# Computational notebook: redesigning a minibinder against a bacterial N-acetyltransferase

The target is the bacterial enzyme 2,3,4,5-tetrahydropyridine-2,6-dicarboxylate N-acetyltransferase.

Target sequence: MPERAIHGLFKRALQTLARVAPGAKSLRVTLHRWRGVTIGEGAWIGYDVILETSRPHLVRIGARSVISIRAMFVAHFRGAEGITVEDDVFIGPGAIILPNVTIGRGAVVTAGSVVSSSVPPMTVVQGNPARPIAMCGVTLAGDHTLAAFYRSLRPIKKAPRAER

Starting binder: GDDFDDDDFDEDIRPFLFLNSLLRQMYDALDDFDDDDEEYEKVFEQMFDQAEEFFDENNIAFGQTVREFFEANFQ

Computed backbone of the complex, before any changes:
């Protein structure tokens, strides 16, 4: 068996284990770090999260960021620059992060969104494809309360409509 | 504490699905181009009131962090 094939099987086995292992801030994080994912201090990796099956080194996750249940990161397309999640980012349940994006500090990817373009800091994105829908004044993933986060939301101004 | 106690397979995602709905509602409620800060403030206050009501009706403490919420849910 070629040495490269054995390493690939090992990395895939570790991701399978990390998907179901307990310890969102401990064992699950450790297993992904062993796979080659860069993960900052205090990150939360939800149950059944997929952090790039074949090229885990293309994924970087910043400090205190929350990757919610069943989020999926796909970073391995040809020419991929990878995926960078900055500090204090919240990735909502079931979100899909596509190659070649940076998700800025304190940004929020809402549940089920598909991110195909980089997200500015402190910006809330929603949809498929995900588009900015609000700004936030405090982080959802950090040490602020849910109430403080909701109080900090600001709408994004729309383009003017034609005269009505 | 040891995080191994949180081997629950179901994060409670209701607050984050509600967030989706609320943000869409807010976006749809505002005029496309409107410099009226009073209208923005009214929609903003309604949004916060709806969030407070949602959390109260579901017995979820609005004054906690996301991490505290997840950790309480896994006990």
């Amino acid at each position: 068996m070629p040495e490269r094939a054995i390493h690939g099987l090992f990395k895939r086995a570790l991701q399978t284990l990390a998907r179901v292992a307990p310890g969102a801030k401990s064992l699950r994080v450790t297993l992904h770090r062993w796979r080659g994912v860069t993960i900052g201090e205090g990150a939360w990796i939800g149950y059944d999260v997929i952090l790039e099956t074949s090229r885990p080194h293309l994924v970087r996750i910043g400090a205190r960021s929350v990757i919610s249940i069943r989020a999926m990161f796909v970073a391995h397309f040809r020419g991929a620059e990878g995926i960078t999640v900055e500090d204090d980012v919240f990735i909502g349940p079931g979100a899909i992060i596509l190659p070649n994006v940076t998700i800025g500090r304190g940004a929020v990817v809402t549940a089920g969104s598909v991110v195909s373009s980089s997200v500015p800091p402190m910006t809330v994105v929603q949809g498929n494809p995900a588009r900015p829908i609000a700004m936030c004044g405090v982080t959802l993933a950090g040490d602020h309360t849910l109430a403080a986060f909701y109080r900090s939301l600001r709408p994004i101004k729309k383009a003017p409509r034609a005269e009505r | 504490g040891d995080d191994f106690d949180d081997d629950d397979f179901d994060e409670d995602i209701r607050p984050f699905l509600f967030l989706n709905s609320l943000l869409r509602q807010m976006y749809d409620a505002l005029d496309d181009f409107d410099d009226d800060d009073e209208e923005y403030e009214k929609v903003f206050e309604q949004m916060f009131d709806q969030a407070e009501e949602f959390f109260d009706e579901n017995n979820i403490a609005f004054g906690q962090t996301v991490r505290e919420f997840f950790e309480a849910n896994f006990q």

All structures and binding outcomes below were computed by models; none was measured in an experiment.

## L30->T

The first mutation replaced L30, on the binder's first helix, with threonine. L30 had packed against target P155.

Predicted interface of this mutant: likely better than that of the starting design. The mutation was kept. T30 hydrogen-bonded to target K158, and binder D31 gained a salt bridge with target R164. A small polar side chain probably suits this lysine-bearing edge better than a greasy one.

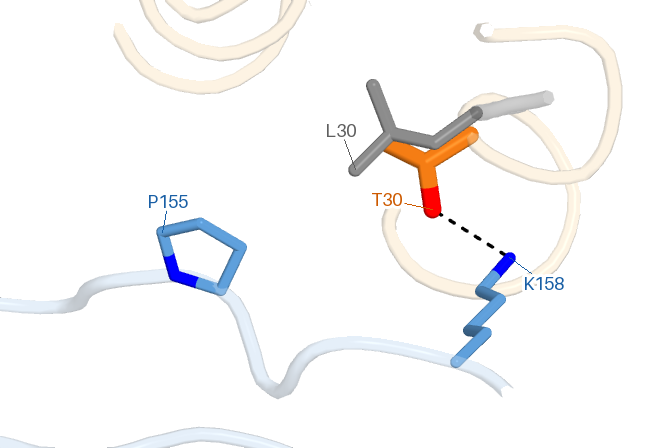
Close-up of L30->T, with the old side chain in gray, the new one in orange and target residues P155 and K158 in blue. These views use one predicted model apiece and draw its polar contacts as dashes; a bond that most other predictions lack is treated as absent in the text.

## L23->K

L23, also on helix 1, packed on target I133 and L153. The mutation put a lysine there.

Swapped into the best design so far, L23->K was predicted to impair binding severely, and L23 was restored. The model could not place this mutant reliably, so no new contacts can be read. The likely reason is that a charged side chain is costly among apolar residues.

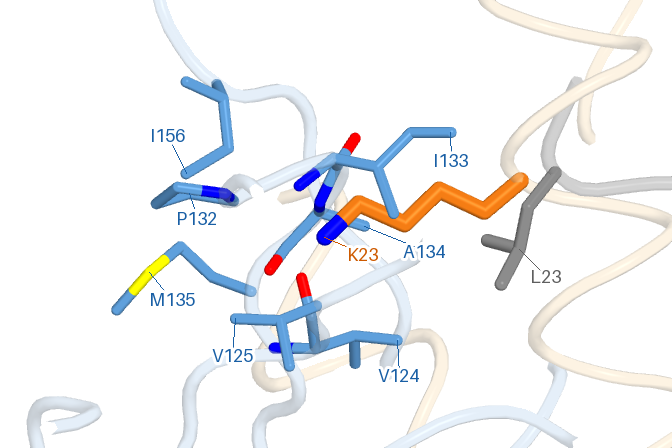
Close-up of L23->K, the mutant laid onto the earlier design's pose, with target residues including I133, A134 and I156.

## F18->I, F62->L, R67->N and F70->W

Four mutations came together. On the binder, F18 packed on target Y150, and F62 packed on L146, A147 and Y150 while sharing a backbone hydrogen bond with A147. R67 hydrogen-bonded to the backbone of G42, R64 and A141, and F70 packed on W44.

Predicted effect on the binder's hold on the target: much looser. None of the four was kept. W70 reached target V66 and F90 as well as W44, but I18 had no steady contact, L62 no longer packed on Y150, and N67 made only faint contacts. Losing two aromatic contacts with Y150 may have hurt, though the four effects cannot be separated.

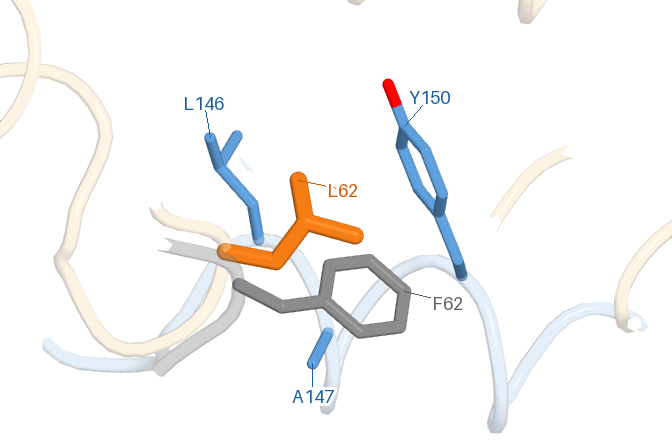
Close-up of F62->L, with target residues L146, A147 and Y150.

## D2->A, D5->L, M26->L and F70->L

Binder D2 and D5, in the leading loop, had no steady target contact. M26 on helix 1 only grazed target A134, and F70 on helix 3 packed on W44.

With these four mutations installed, the binder was predicted to prove superior to the best design so far, and all were carried forward. L70 still packed on W44, while L26 lay lightly against L153. Nearby, binder D8 gained a salt bridge with target R28 and a hydrogen bond to the backbone of Y47. The altered sites themselves gained little, so the improvement cannot be assigned to any one of them.

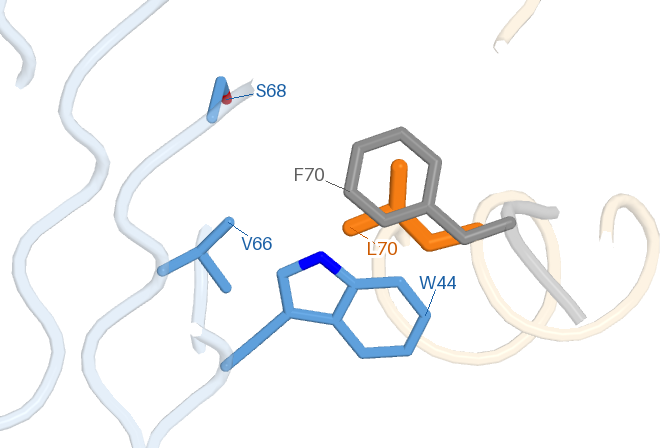
Close-up of F70->L, with target residues W44, V66 and S68.

## D6->W, D7->T, L26->I and F74->W

D6 made no steady contact, D7 only brushed target P22 and R28, L26 lightly touched L153, and F74, near the binder's end, packed on W44.

Predicted interface of this mutant: likely worse than that of the best design so far, which stayed unchanged. None of the four new side chains held a steady target contact. F74's packing on W44 was lost, a plausible part of the cost, but the mutations were not tested singly.

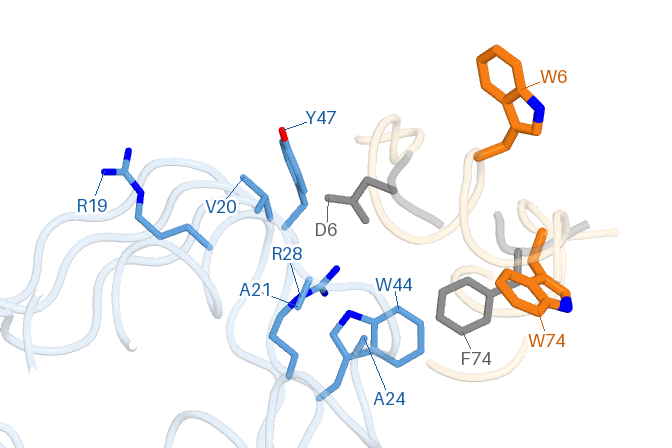
Close-up of D6->W and F74->W, with target residues including R28, W44 and Y47.

## P15->R

P15, at the start of helix 1, lay lightly against target Y150. Arginine replaced it.

Swapped into the best design so far, P15->R was predicted to impair binding badly, and proline was restored. R15 found no steady partner, and D8 lost its contacts with R28 and Y47. A long, charged side chain may fit poorly here, but the contacts do not fully explain so large a drop.

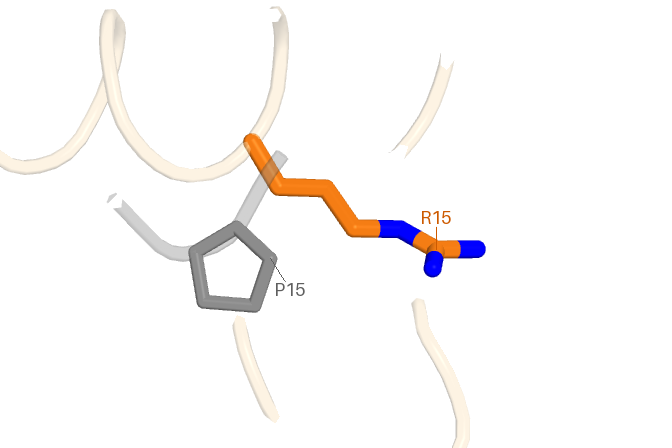
Close-up of P15->R, the old binder laid onto the new pose, with no target residue close enough to be drawn.

## E11->L

Binder E11, in the loop before helix 1, packed on target I69. The mutation exchanged its acid for a similarly sized apolar side chain.

Predicted effect on the binder's hold on the target: much looser. E11 was retained. L11 made only slight contact with I69, even though both are apolar. Losing the negative charge may matter, but the contacts leave the size of the effect unexplained.

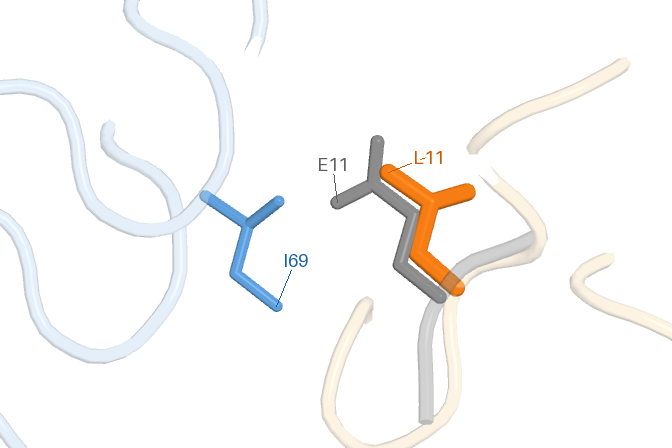
Close-up of E11->L, with target residue I69.

## F62->T

This mutant tested F62 alone. The phenylalanine packed on target L146, A147 and Y150, and its backbone bonded with that of A147.

With threonine installed, the binder was predicted to prove far inferior to the best design so far, so F62 stayed. T62 kept the backbone bond and the packing on L146 and A147 but lost Y150. The smaller, non-aromatic side chain probably covers too little of this patch.

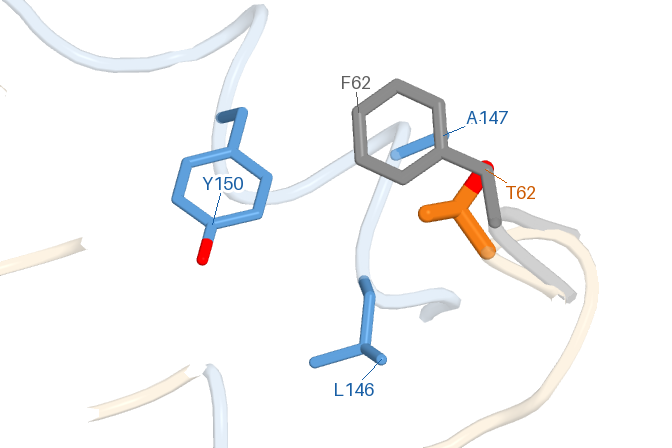
Close-up of F62->T, with target residues L146, A147 and Y150.

## Q64->L

Binder Q64, two residues along the same loop, was joined to target L146 by a backbone-to-backbone hydrogen bond. Leucine took its place.

Predicted interface of the Q64->L mutant: likely worse than that of the best design so far. Glutamine was restored. The backbone bond survived, and D8 moved from Y47 to the backbone of G23 and A24. A polar side chain may be preferable at this position, but the local contacts do not show why.

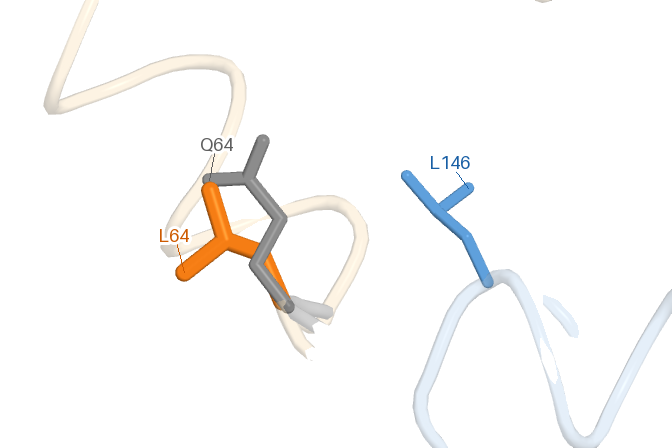
Close-up of Q64->L, with target residue L146.

## V66->K

V66 begins the binder's third helix and packed on target F90, L140 and L146. The mutation introduced a lysine.

Swapped into the best design so far, V66->K was predicted to impair binding severely; valine stayed. K66 still packed on F90 and L140 but not L146, and D8 lost its contacts with R28 and Y47. Placing a positive charge in an apolar pocket is the likely problem.

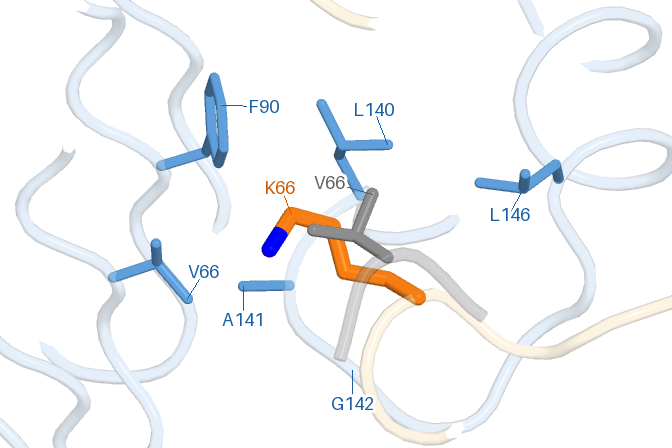
Close-up of V66->K, with target residues including F90, L140 and L146.

## R67->Y

Binder R67, next on helix 3, hydrogen-bonded to the backbone of target G42 and R64. Tyrosine replaced it.

Predicted effect on the binder's hold on the target: neither tighter nor looser, to within the model's resolution. The best design so far kept R67. Y67 retained both hydrogen bonds and packed on K25, W44, R64, V66 and G142. The added aromatic contact may roughly offset the lost charge.

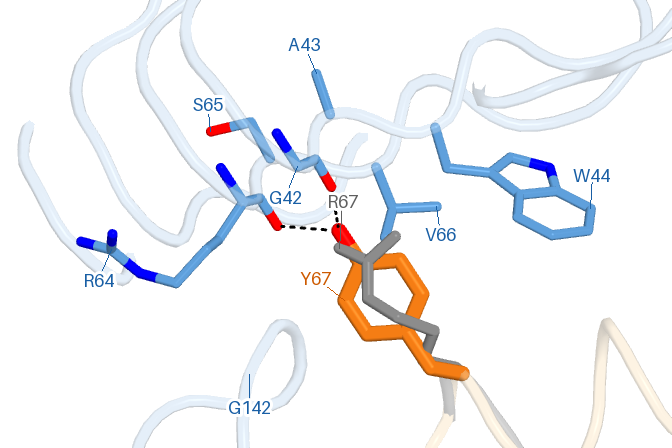
Close-up of R67->Y, with target residues including G42, W44 and R64.

## A51->T

A51, on the binder's second helix, packed on target Y150. Threonine is slightly larger and adds a hydroxyl.

With A51->T installed, the binder was predicted to prove far inferior, and alanine was restored. T51 still packed on Y150, while binder F18 lost its own contact there. The extra bulk may be hard to fit, though the contacts alone do not settle it.

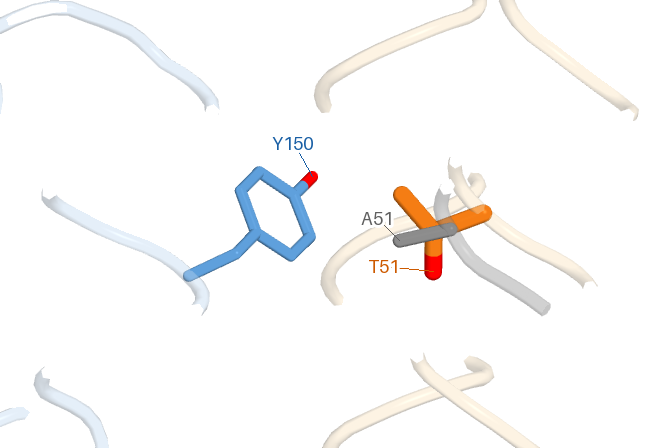
Close-up of A51->T, with target residue Y150.

## L22->Y

L22 on helix 1 also packed on target Y150. The mutation supplied a larger, aromatic side chain.

Predicted interface of the L22->Y mutant: likely better than that of the best design so far. It was carried forward. Y22 packed on both Y150 and L153, although D8 lost its hydrogen bond to the backbone of Y47. The wider apolar and aromatic contact is the probable benefit.

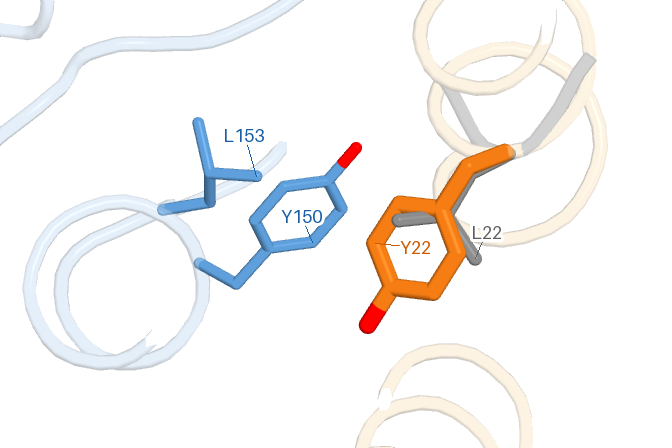
Close-up of L22->Y, with target residues Y150 and L153.

## F9->Y, F16->V, L19->Y and G63->N

Binder F9 packed on target Y47, F16 on F90 and P93, and L19 on F149 and Y150. G63 barely met T145.

Swapped into the best design so far, this set was predicted to impair binding severely, and none was kept. Y9 moved to I69 and R70, V16 lost F90, Y19 lost F149, and N63 changed little. The smaller valine probably fills less space beside F90, but the blame cannot be divided among the four.

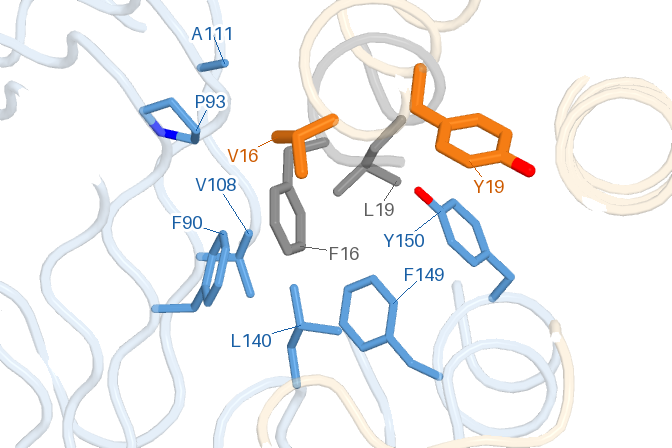
Close-up of F16->V and L19->Y, with target residues including F90, F149 and Y150.

## L26->W, A51->M, T65->R and R67->F

Binder L26 now packed on target P155, A51 on Y150, and T65 on D143 and H144. R67 packed on R64 and hydrogen-bonded to the backbone of G42 and R64.

Predicted effect on the binder's hold on the target: much looser. All four original residues were restored. The modelled placement was too uncertain to read contacts from. Three of the new side chains are much bulkier than those they replaced, which may have disturbed the fit.

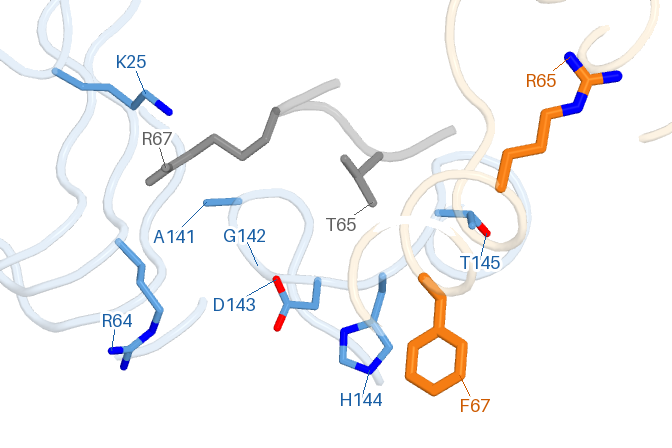
Close-up of T65->R and R67->F, the mutant laid onto the earlier design's pose, with target residues including R64, D143 and H144.

## F16->Y, L19->I, L26->F and L70->M

F16 packed on target F90 and P93, L19 on F149 and Y150, L26 on P155, and L70 on W44.

With these mutations installed, the binder was predicted to prove far inferior to the best design so far, which remained unchanged. F26 and M70 gained neighbors and Y16 kept its own, but I19 only grazed Y150. The whole binder shifted, and T30 and F33 lost backbone hydrogen bonds to K157. Local gains evidently did not compensate, and no single mutation can be blamed.

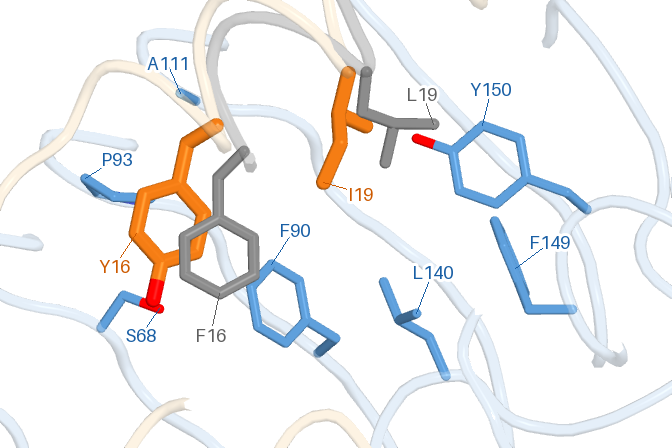
Close-up of F16->Y and L19->I, with target residues including F90, F149 and Y150.

## F9->L, L26->A, D31->L and E45->A

Binder F9 packed on target Y47, L26 on P155, and D31 on K158. E45, on helix 2, formed a salt bridge with R151.

Predicted interface of this mutant: likely worse than that of the best design so far, so none was adopted. A26 still touched P155, but L9 barely reached Y47, and L31 and A45 held no steady contact. Removing two acids that faced basic residues is a likely contributor, not an isolated cause.

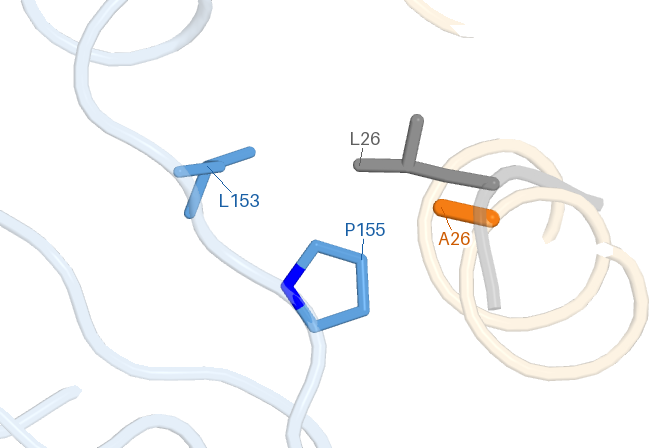
Close-up of L26->A, with target residues L153 and P155.

## The final design

The best design overall was the L22->Y mutant, which also carried L30->T, D2->A, D5->L, M26->L and F70->L. It was predicted to be far better than the starting design, with a confidently modelled interface.

Final binder: GADFLDDDFDEDIRPFLFLNSYLRQLYDATDDFDDDDEEYEKVFEQMFDQAEEFFDENNIAFGQTVREFLEANFQ

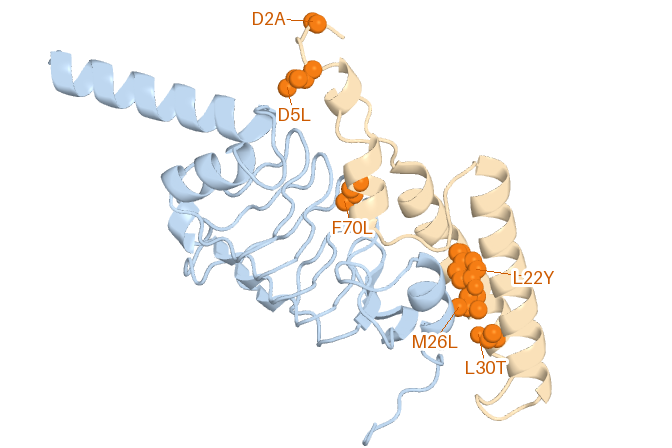
The whole final complex, with the target in pale blue, the binder in pale orange and the side chains that differ from the start as orange spheres.

## What this target wants from a binder

The predictions favor an apolar, partly aromatic face on helix 1. L23 should stay apolar against target I133 and L153, since lysine there was severely penalized. Tyrosine at 22 is favored for spanning Y150 and L153. F16 and L19 also line this face, but their replacements were only tried in groups, so the case for keeping them is weaker.

Around target L146, A147 and Y150, the predictions favor a full phenylalanine at binder 62, small alanine at 51 and apolar valine at 66. Threonine at 62 or 51, or lysine at 66, cost a great deal. Q64 is best left polar, and P15 and E11 unchanged, though the contacts explain these three preferences poorly.

At the target's basic edge, threonine at binder 30 is favored near K157 and K158. Acids at 31 and 45 sit well beside K158 and R151, though their loss was tested only within a group. Position 67 is more tolerant: arginine and tyrosine were predicted to be equivalent. Leucine at 70 keeps the contact with W44, but its own contribution was never isolated.

Above all, the predictions advise against burying charge in the apolar patches, trimming F62, or enlarging A51. They also caution that an added contact is no guarantee of a better binder.